# Substitutions in a minibinder against a nucleotidyltransferase domain

The target is a nucleotidyltransferase domain-containing protein from Eubacteriales.

Target sequence: MNLDLLPVSDISTLTLPKRFPEALQEALTKIDAHHKEMGLVYVCLFGSAARGEAEFGSDLDLLLLTNSESEKEVRLKVLEYEIGDDTSYVPVQVTVRRLCRFLDPESDVCGFNASIAPDLIVLRRYDDDSL

Starting binder sequence: GDDKKMTKKEKLKLLFDNFRRQIAKQLYRLIAALPVMMKKLQKKLKKMKKGGSDDDEKEIRKKMKQFIKFLFDGLEQLIMIVIQFLRQFKKILR

Computed backbone of the complex, before any changes:
Amino acid sequence: MNLDLLPVSDISTLTLPKRFPEALQEALTKIDAHHKEMGLVYVCLFGSAARGEAEFGSDLDLLLLTNSESEKEVRLKVLEYEIGDDTSYVPVQVTVRRLCRFLDPESDVCGFNASIAPDLIVLRRYDDDSL
Amino acid sequence: GDDKKMTKKEKLKLLFDNFRRQIAKQLYRLIAALPVMMKKLQKKLKKMKKGGSDDDEKEIRKKMKQFIKFLFDGLEQLIMIVIQFLRQFKKILR
């Protein structure tokens, strides 16, 4: 998977059911405000919403890819910042992975990364201050 | 947008329905991983019977560690879903 080759998509270009764009925007606004503290590099959409197949009752599946050394610490920040909360009509599910682990084929022991890779839509690519 | 306001009963029904689907989806993902890991382990054990090496044993240990991490990641995800649910439940009832 080469995430740098994928374009950054705007919410307006997605085919989503009613209320899903608002729920996604709410989550992204909170993510944008805290992305540095979470060490985020990419925010991606996957699952039925990314395929344009989402219906009433479907999840919004977000993948947060971080340079943080601790996925647990980032998950705690997702809870602290209420990312995905306040979307009572649309269930938002946030999955956190270290970027280096997500890109390593040997870490994909059960094929989850491979199963979502064809559908990934990049919603955010955060610049680092590096080099 | 949508200008209809949902009642507390309607909000709670959606919250519980969403919670059940999120938990079931996450549990199914964890349970579905078991056959995949078992098949990989069986292949490695068959190789060891034919003349295994220390490198084979190290690879099995590495795969087991990665699988254990996958299971703990799944449990942490379930905890996040529960905490989100409880927080939303409290907000609806206030």
């Amino acid at each position: 998977m080469n995430l740098d080759l994928l374009p950054v998509s705007d919410i307006s270009t997605l085919t989503l059911p009613k209320r899903f764009p608002e729920a996604l925007q709410e989550a992204l606004t909170k993510i944008d405000a805290h992305h540095k503290e979470m060490g985020l590099v990419y925010v991606c959409l996957f699952g039925s919403a990314a395929r344009g197949e989402a219906e009433f009752g479907s999840d919004l599946d977000l993948l947060l890819l971080t340079n943080s050394e601790s996925e647990k610490e980032v998950r705690l920040k997702v809870l602290e910042y209420e990312i995905g909360d306040d979307t009572s009509y649309v269930p938002v599910q946030v999955t956190v992975r270290r970027l280096c682990r997500f890109l390593d084929p040997e870490s994909d022991v059960c094929g989850f990364n491979a199963s979502i890779a064809p559908d990934l839509i990049v919603l955010r690519r955060y610049d680092d201050d590096s080099l | 947008g949508d200008d209809k306001k949902m009642t507390k009963k309607e909000k709670l029904k959606l919250l519980f329905d969403n919670f059940r689907r999120q938990i079931a989806k996450q549990l199914y993902r964890l349970i579905a991983a078991l056959p995949v890991m078992m098949k990989k382990l069986q292949k490695k054990l068959k190789k060891m019977k034919k003349g295994g090496s220390d490198d084979d044993e190290k690879e099995i240990r590495k795969k087991m560690k990665q699988f254990i991490k996958f299971l703990f990641d799944g449990l942490e995800q379930l905890i996040m879903i529960v905490i989100q649910f409880l927080r939303q439940f409290k907000k609806i009832l206030r």

All structures and binding effects here are computed; none are measured.

## Candidate 1

Q: The binder's R21 contacts target G57, its F67 grazes target V109, and its K91 pairs with target E82 and D86. How do R to Q at position 21, F to Y at 67 and K to E at 91 affect predicted binding?

A: It weakens, so the starting binder remains the best design so far. Q21 hydrogen-bonds to target G57 and D59, and Y67 rests against V109, but E91 loses both salt bridges, possibly outweighing those gains.

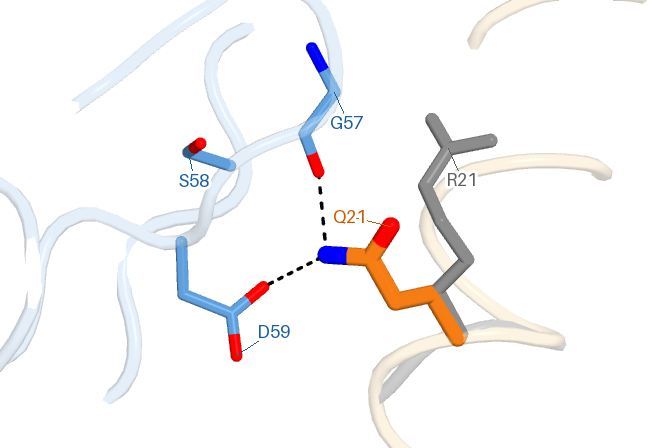
R to Q at position 21 near target G57 and D59, with the old side chain gray, the new orange and target residues blue. The close-ups each come from a single predicted structure, whose polar contacts are dashed; the discussion ignores those that don't recur across predictions.

## Candidate 2

Q: Binder L14 lies against target F56 and Y89, Q77 hydrogen-bonds to target V94's backbone, and Q88 touches target D85. Are L to R at position 14, Q to L at 77 and Q to T at 88 a predicted improvement?

A: No, a large step backward. R14 leaves target F56 and approaches the like-charged R19, L77 cannot supply the hydrogen bond, and T88 only brushes D86. Any could contribute.

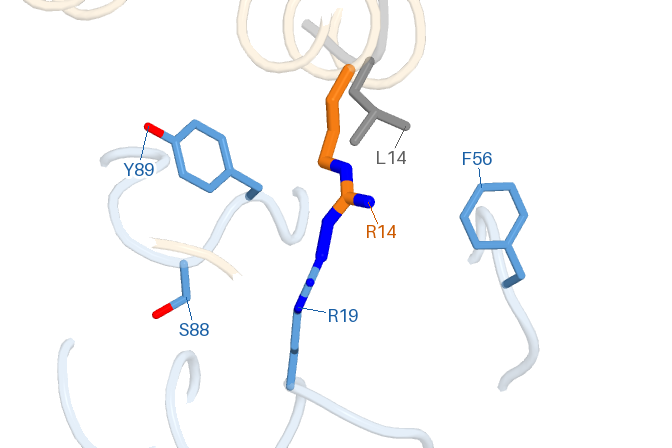
L to R at position 14 near target R19, F56 and Y89.

## Candidate 3

Q: In the binder's first helix, N18 touches target P91 and K40 hydrogen-bonds to target V109's backbone. Are N to S at position 18 and K to T at 40 predicted to be favourable?

A: No, unfavourable. S18 still meets target P91, but threonine seems too short to reach V109.

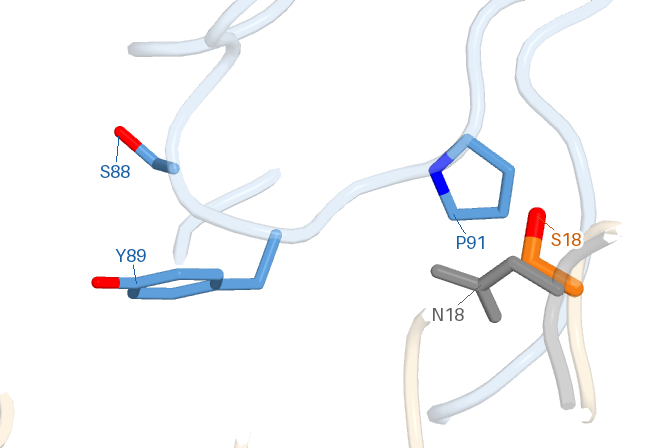
N to S at position 18 near target Y89 and P91.

## Candidate 4

Q: Binder Q22 contacts target P91, and Q88 contacts target D85. What do Q to F at position 22 and Q to W at 88 do to predicted binding?

A: It becomes much weaker. The complex cannot be modelled reliably, so crowding by the rings is only a guess.

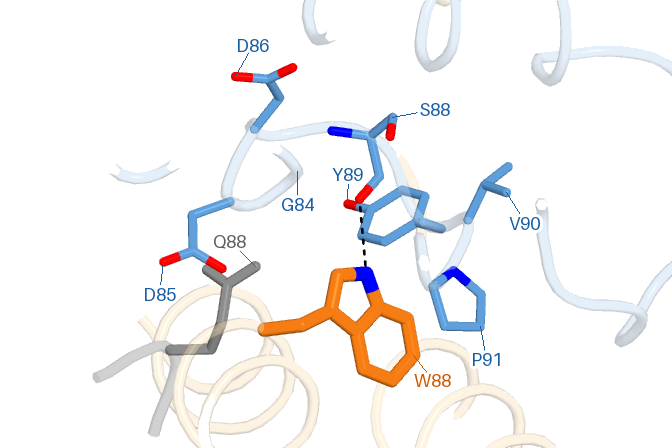
Q to W at position 88 with target D85, D86 and Y89.

## Candidate 5

Q: In the binder's second helix, K62 has no lasting partner and I81 grazes target Q93. R87 touches target E82, pairs with D85 and hydrogen-bonds to L79's backbone. Do K to H at position 62, I to Q at 81 and R to K at 87 improve the prediction?

A: No, it is far worse. K87 loses only its E82 contact, while H62 and Q81 behave like their predecessors. Binder K69 and D73 lose salt bridges to target E71 and R75, for unclear reasons.

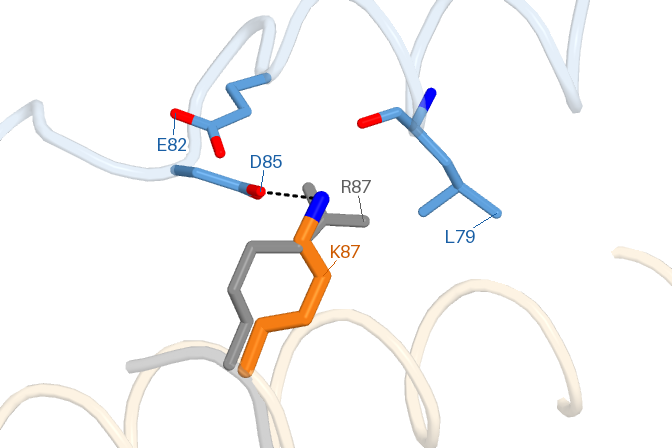
R to K at position 87 near target L79, E82 and D85.

## Candidate 6

Q: Binder E76 pairs with target R75, and R87 with target D85. Are E to M at position 76 and R to E at 87 expected to favour binding?

A: No, they are unfavourable. M76 touches target R75 without a compensating charge, and E87 sits near the acidic E82. Losing both salt bridges probably hurts.

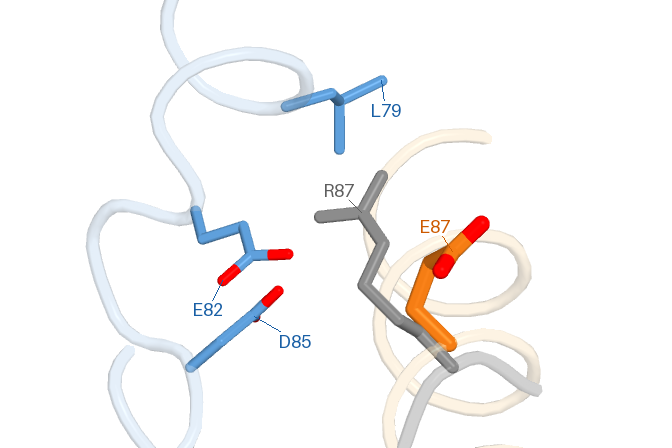
R to E at position 87 near target E82 and D85.

## Candidate 7

Q: Binder Q22 meets target P91, and E76 pairs with target R75. What is the predicted consequence of Q to F at position 22 and E to Y at 76?

A: Much weaker binding. F22 spreads over target D59 and P91 to Q93, while Y76 trades the salt bridge for contact with K72. Both candidates with F22 fare badly, suggesting a ring is unwelcome despite its extra contacts.

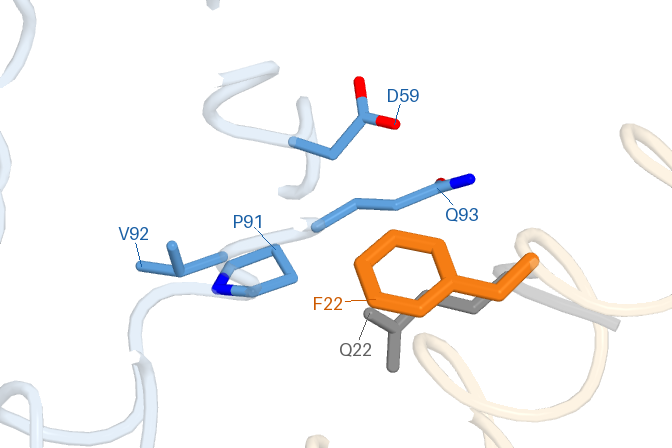
Q to F at position 22 near target D59, P91 and Q93.

## Candidate 8

Q: Binder K62 lacks a stable partner, while R87 engages target L79, E82 and D85. Are K to H at position 62 and R to D at 87 predicted to beat the best design so far?

A: No, they are a step backward. H62 merely brushes target E106, and D87 likely turns attraction to target D85 into repulsion.

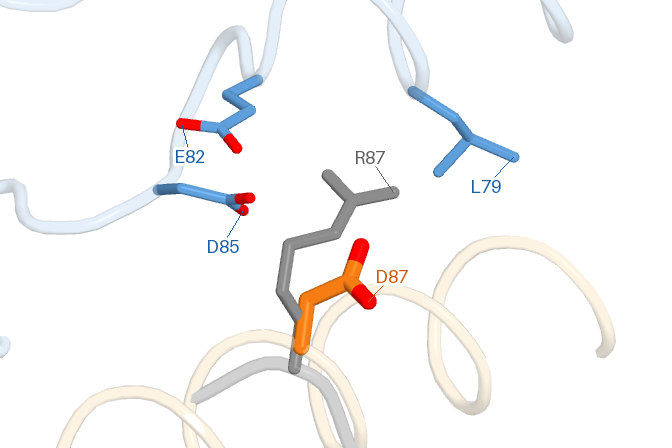
R to D at position 87 near target E82 and D85.

## Candidate 9

Q: Binder D3, in the opening loop, has no lasting partner, K40 hydrogen-bonds to target V109, and K63 grazes target E106. Are D to W at position 3, K to R at 40 and K to M at 63 predicted to be favourable?

A: Yes, and all three carry forward in the new best design so far. W3 settles against target S88 and Y89, R40 hydrogen-bonds to the backbones of D108 and V109, and M63 brushes V109. The broad ring and arginine's extra donors may both help, though neither is tested alone.

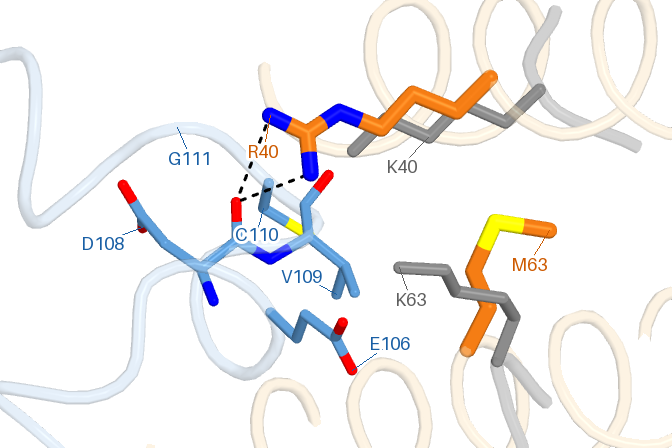
K to R at position 40 and K to M at 63 near target E106, D108 and V109.

## Candidate 10

Q: Binder D2 grazes target R19, while N18 touches target P91 and hydrogen-bonds to Y89's backbone. How do D to G at position 2 and N to Y at 18 affect predicted binding?

A: It weakens. G2 loses its slight contact, but Y18 keeps the hydrogen bond and adds packing against target Y89, so the contacts explain little.

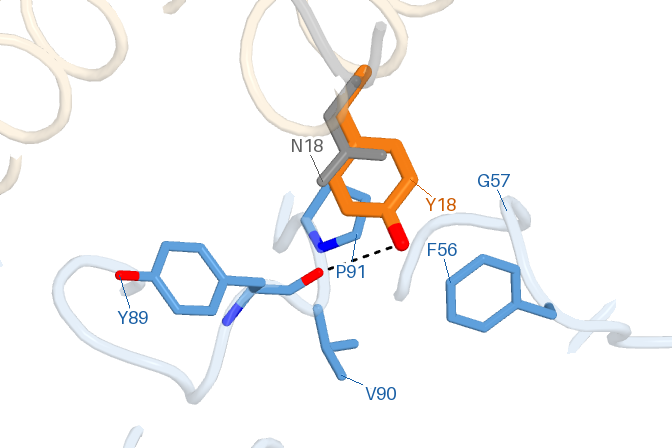
N to Y at position 18 near target Y89 and P91.

## Candidate 11

Q: Binder Q77 and R87 hydrogen-bond to the backbones of target V94 and L79, and R87 pairs with D85. Are Q to N at position 77 and R to Y at 87 a predicted improvement?

A: No, a large setback, with no trustworthy placement of the binder. Shorter reach at 77 and lost charge at 87 are possible causes.

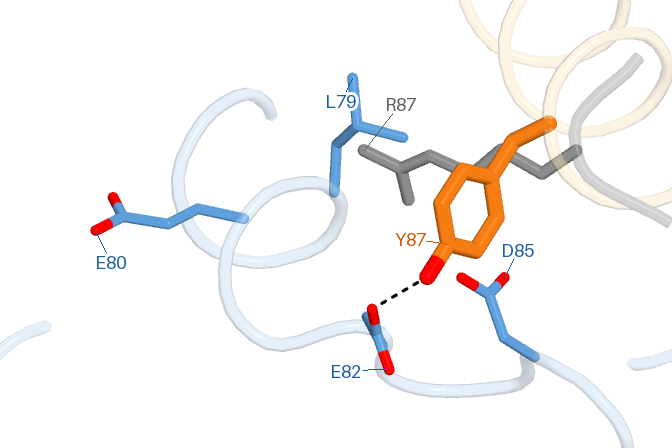
R to Y at position 87 with target L79, E82 and D85.

## Candidate 12

Q: Binder L14 contacts target F56 and Y89, Q22 meets target P91, and D73 pairs with target R75 and R101. Are L to K at position 14, Q to Y at 22 and D to N at 73 expected to help?

A: No, they are strongly unfavourable. K14 only skims target Y89, Y22 adds contact with Q93, and neutral N73 loses both salt bridges. Lost hydrophobic packing, lost charge and another ring at 22 are all suspects.

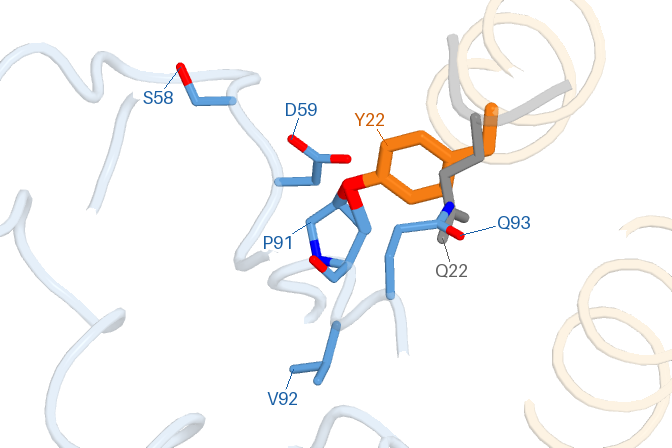
Q to Y at position 22 near target P91 and Q93.

## Candidate 13

Q: Binder R21 and A33 touch target G57 and C110, respectively. What do R to Q at position 21 and A to V at 33 do to predicted binding?

A: It becomes weaker. Q21 hardly reaches target G57. V33 keeps C110, but binder V36 loses that contact and R40 loses its bond to target D108, perhaps because the larger side chain displaces the loop.

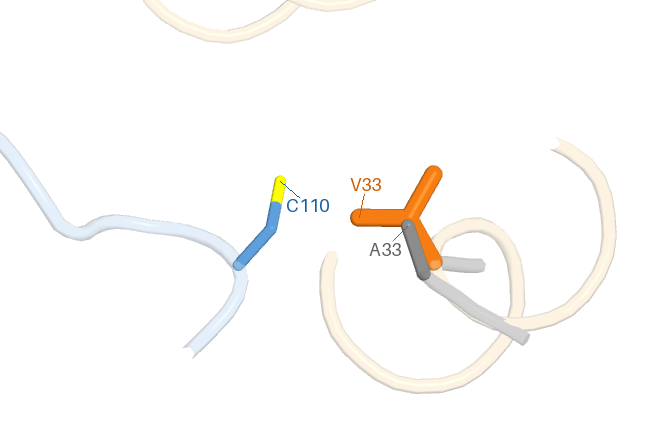
A to V at position 33 near target C110.

## Candidate 14

Q: Binder L14 contacts target F56 and Y89, K25 pairs with target D59 and D61, and E76 with target R75. Do L to F at position 14, K to E at 25 and E to V at 76 improve the prediction?

A: No, it is far worse. F14 shifts from target Y89 toward G57, E25 faces the like-charged D59, and V76 touches R75 without a salt bridge. Broken charge pairing is a likely contributor.

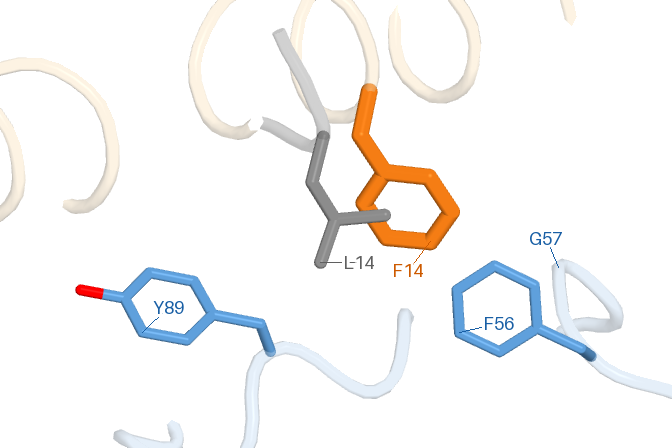
L to F at position 14 near target F56, G57 and Y89.

## Candidate 15

Q: Binder G1 brushes target Y89, and K91 pairs with target E82 and D86. Are G to A at position 1 and K to E at 91 predicted to be favourable?

A: No, unfavourable. A1 has no lasting partner, and E91 again forfeits both salt bridges, suggesting that this acidic loop prefers a positive neighbour.

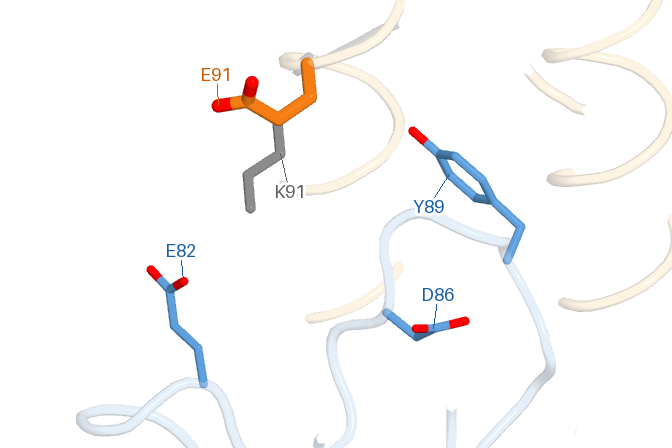
K to E at position 91 near target E82, D86 and Y89.

## Candidate 16

Q: Binder L14 contacts target F56 and Y89, R29 meets target F112, and R87 engages target L79 and D85. How do L to M at position 14, R to N at 29 and R to V at 87 affect predicted binding?

A: It weakens. M14 keeps only target Y89, N29 loses contact, and V87 just skims D85. The arginines' reach and charge are probably missed.

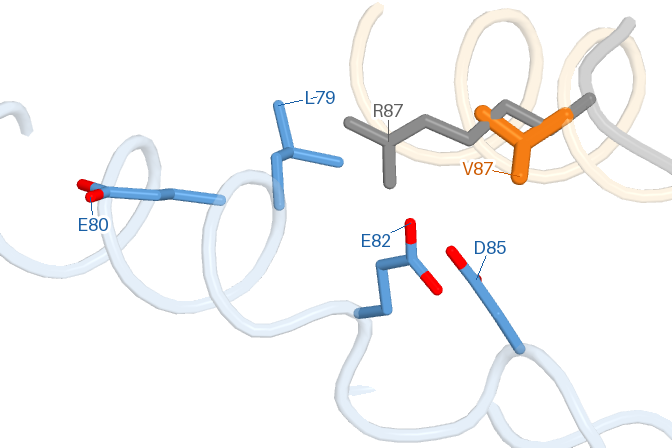
R to V at position 87 near target L79 and D85.

## Candidate 17

Q: Binder M37 grazes target V109, and Q66 touches target S107 and V109. Are M to G at position 37 and Q to H at 66 a predicted improvement?

A: Yes, and both carry forward in the new best design so far. G37 brushes target V109 and C110, H66 keeps S107, and binder R29 moves from target F112 to F46. Removing bulk may let the helix settle differently, but the contacts offer no clear explanation.

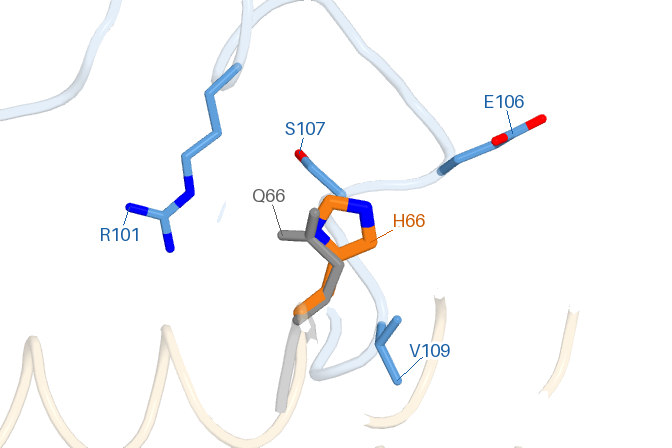
Q to H at position 66 near target S107 and V109.

## Candidate 18

Q: Binder L12 has no lasting partner, Q84 hydrogen-bonds to target G84 and D85, and I92 touches target Y89. Are L to I at position 12, Q to R at 84 and I to V at 92 expected to be favourable?

A: They are about neutral and are not kept. I12 and V92 behave like their predecessors. R84 gains a salt bridge to target D85 and contacts with L79 and V92, perhaps offset by the cost of burying a charge.

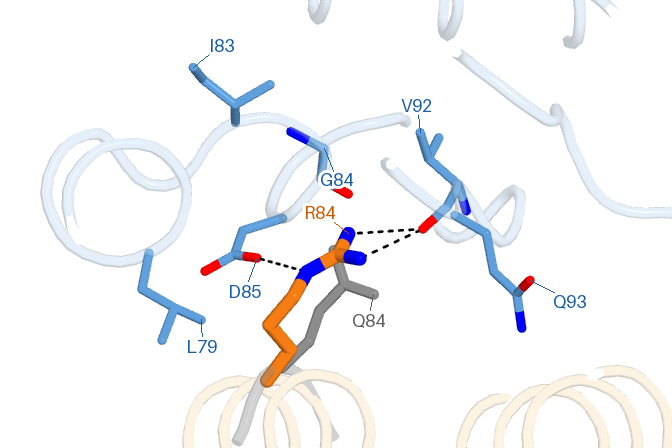
Q to R at position 84 near target L79, G84, D85 and V92.

## Candidate 19

Q: Binder G1 grazes target R19, and E10 has no stable partner. What is the predicted consequence of G to K at position 1 and E to Q at 10?

A: Binding is roughly unchanged, and neither is kept. K1 brushes target Y89 and Q10 remains unengaged, so both positions seem peripheral.

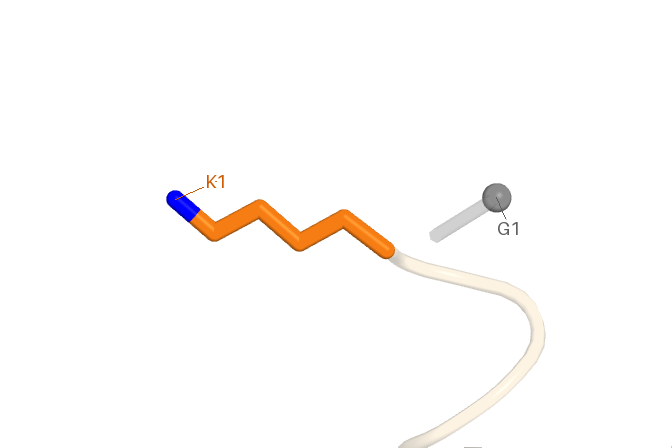
G to K at position 1, with the old binder overlaid on the new pose and no target residue close enough to draw.

## What the predictions favour

The best design overall is candidate 17, which adds G37 and H66 to the W3, R40 and M63 of candidate 9. It has a confidently modelled interface and is predicted to bind better than the start.

Final binder sequence: GDWKKMTKKEKLKLLFDNFRRQIAKQLYRLIAALPVGMKRLQKKLKKMKKGGSDDDEKEIRKMMKHFIKFLFDGLEQLIMIVIQFLRQFKKILR

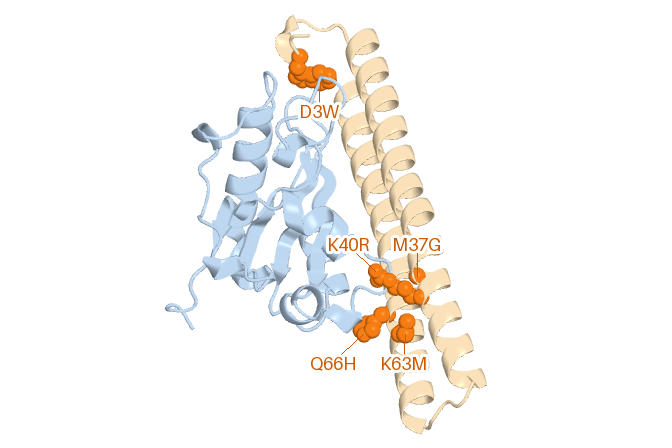
The final complex, with the target pale blue, the binder pale orange and side chains that differ from the start as orange spheres.

Because substitutions come in groups, individual preferences are inferences. The predictions favour matched charges: positive binder residues at 25, facing target D59 and D61, and at 87 and 91, facing target D85 and E82. Acids suit binder positions 73 and 76, facing target R75, with D73 also reaching R97 and R101.

Long hydrogen-bond donors, binder R40, Q77 and R87, suit the target's exposed backbone. Binder W3 and L14 provide hydrophobic cover for target Y89, as the unvaried F70 does for C110 and F112, and M80 for V78 and L79.

The predictions argue against aromatic rings at binder position 22, charge at 14, acids at 25, 87 or 91, and shortening the side chains that reach the target's backbone.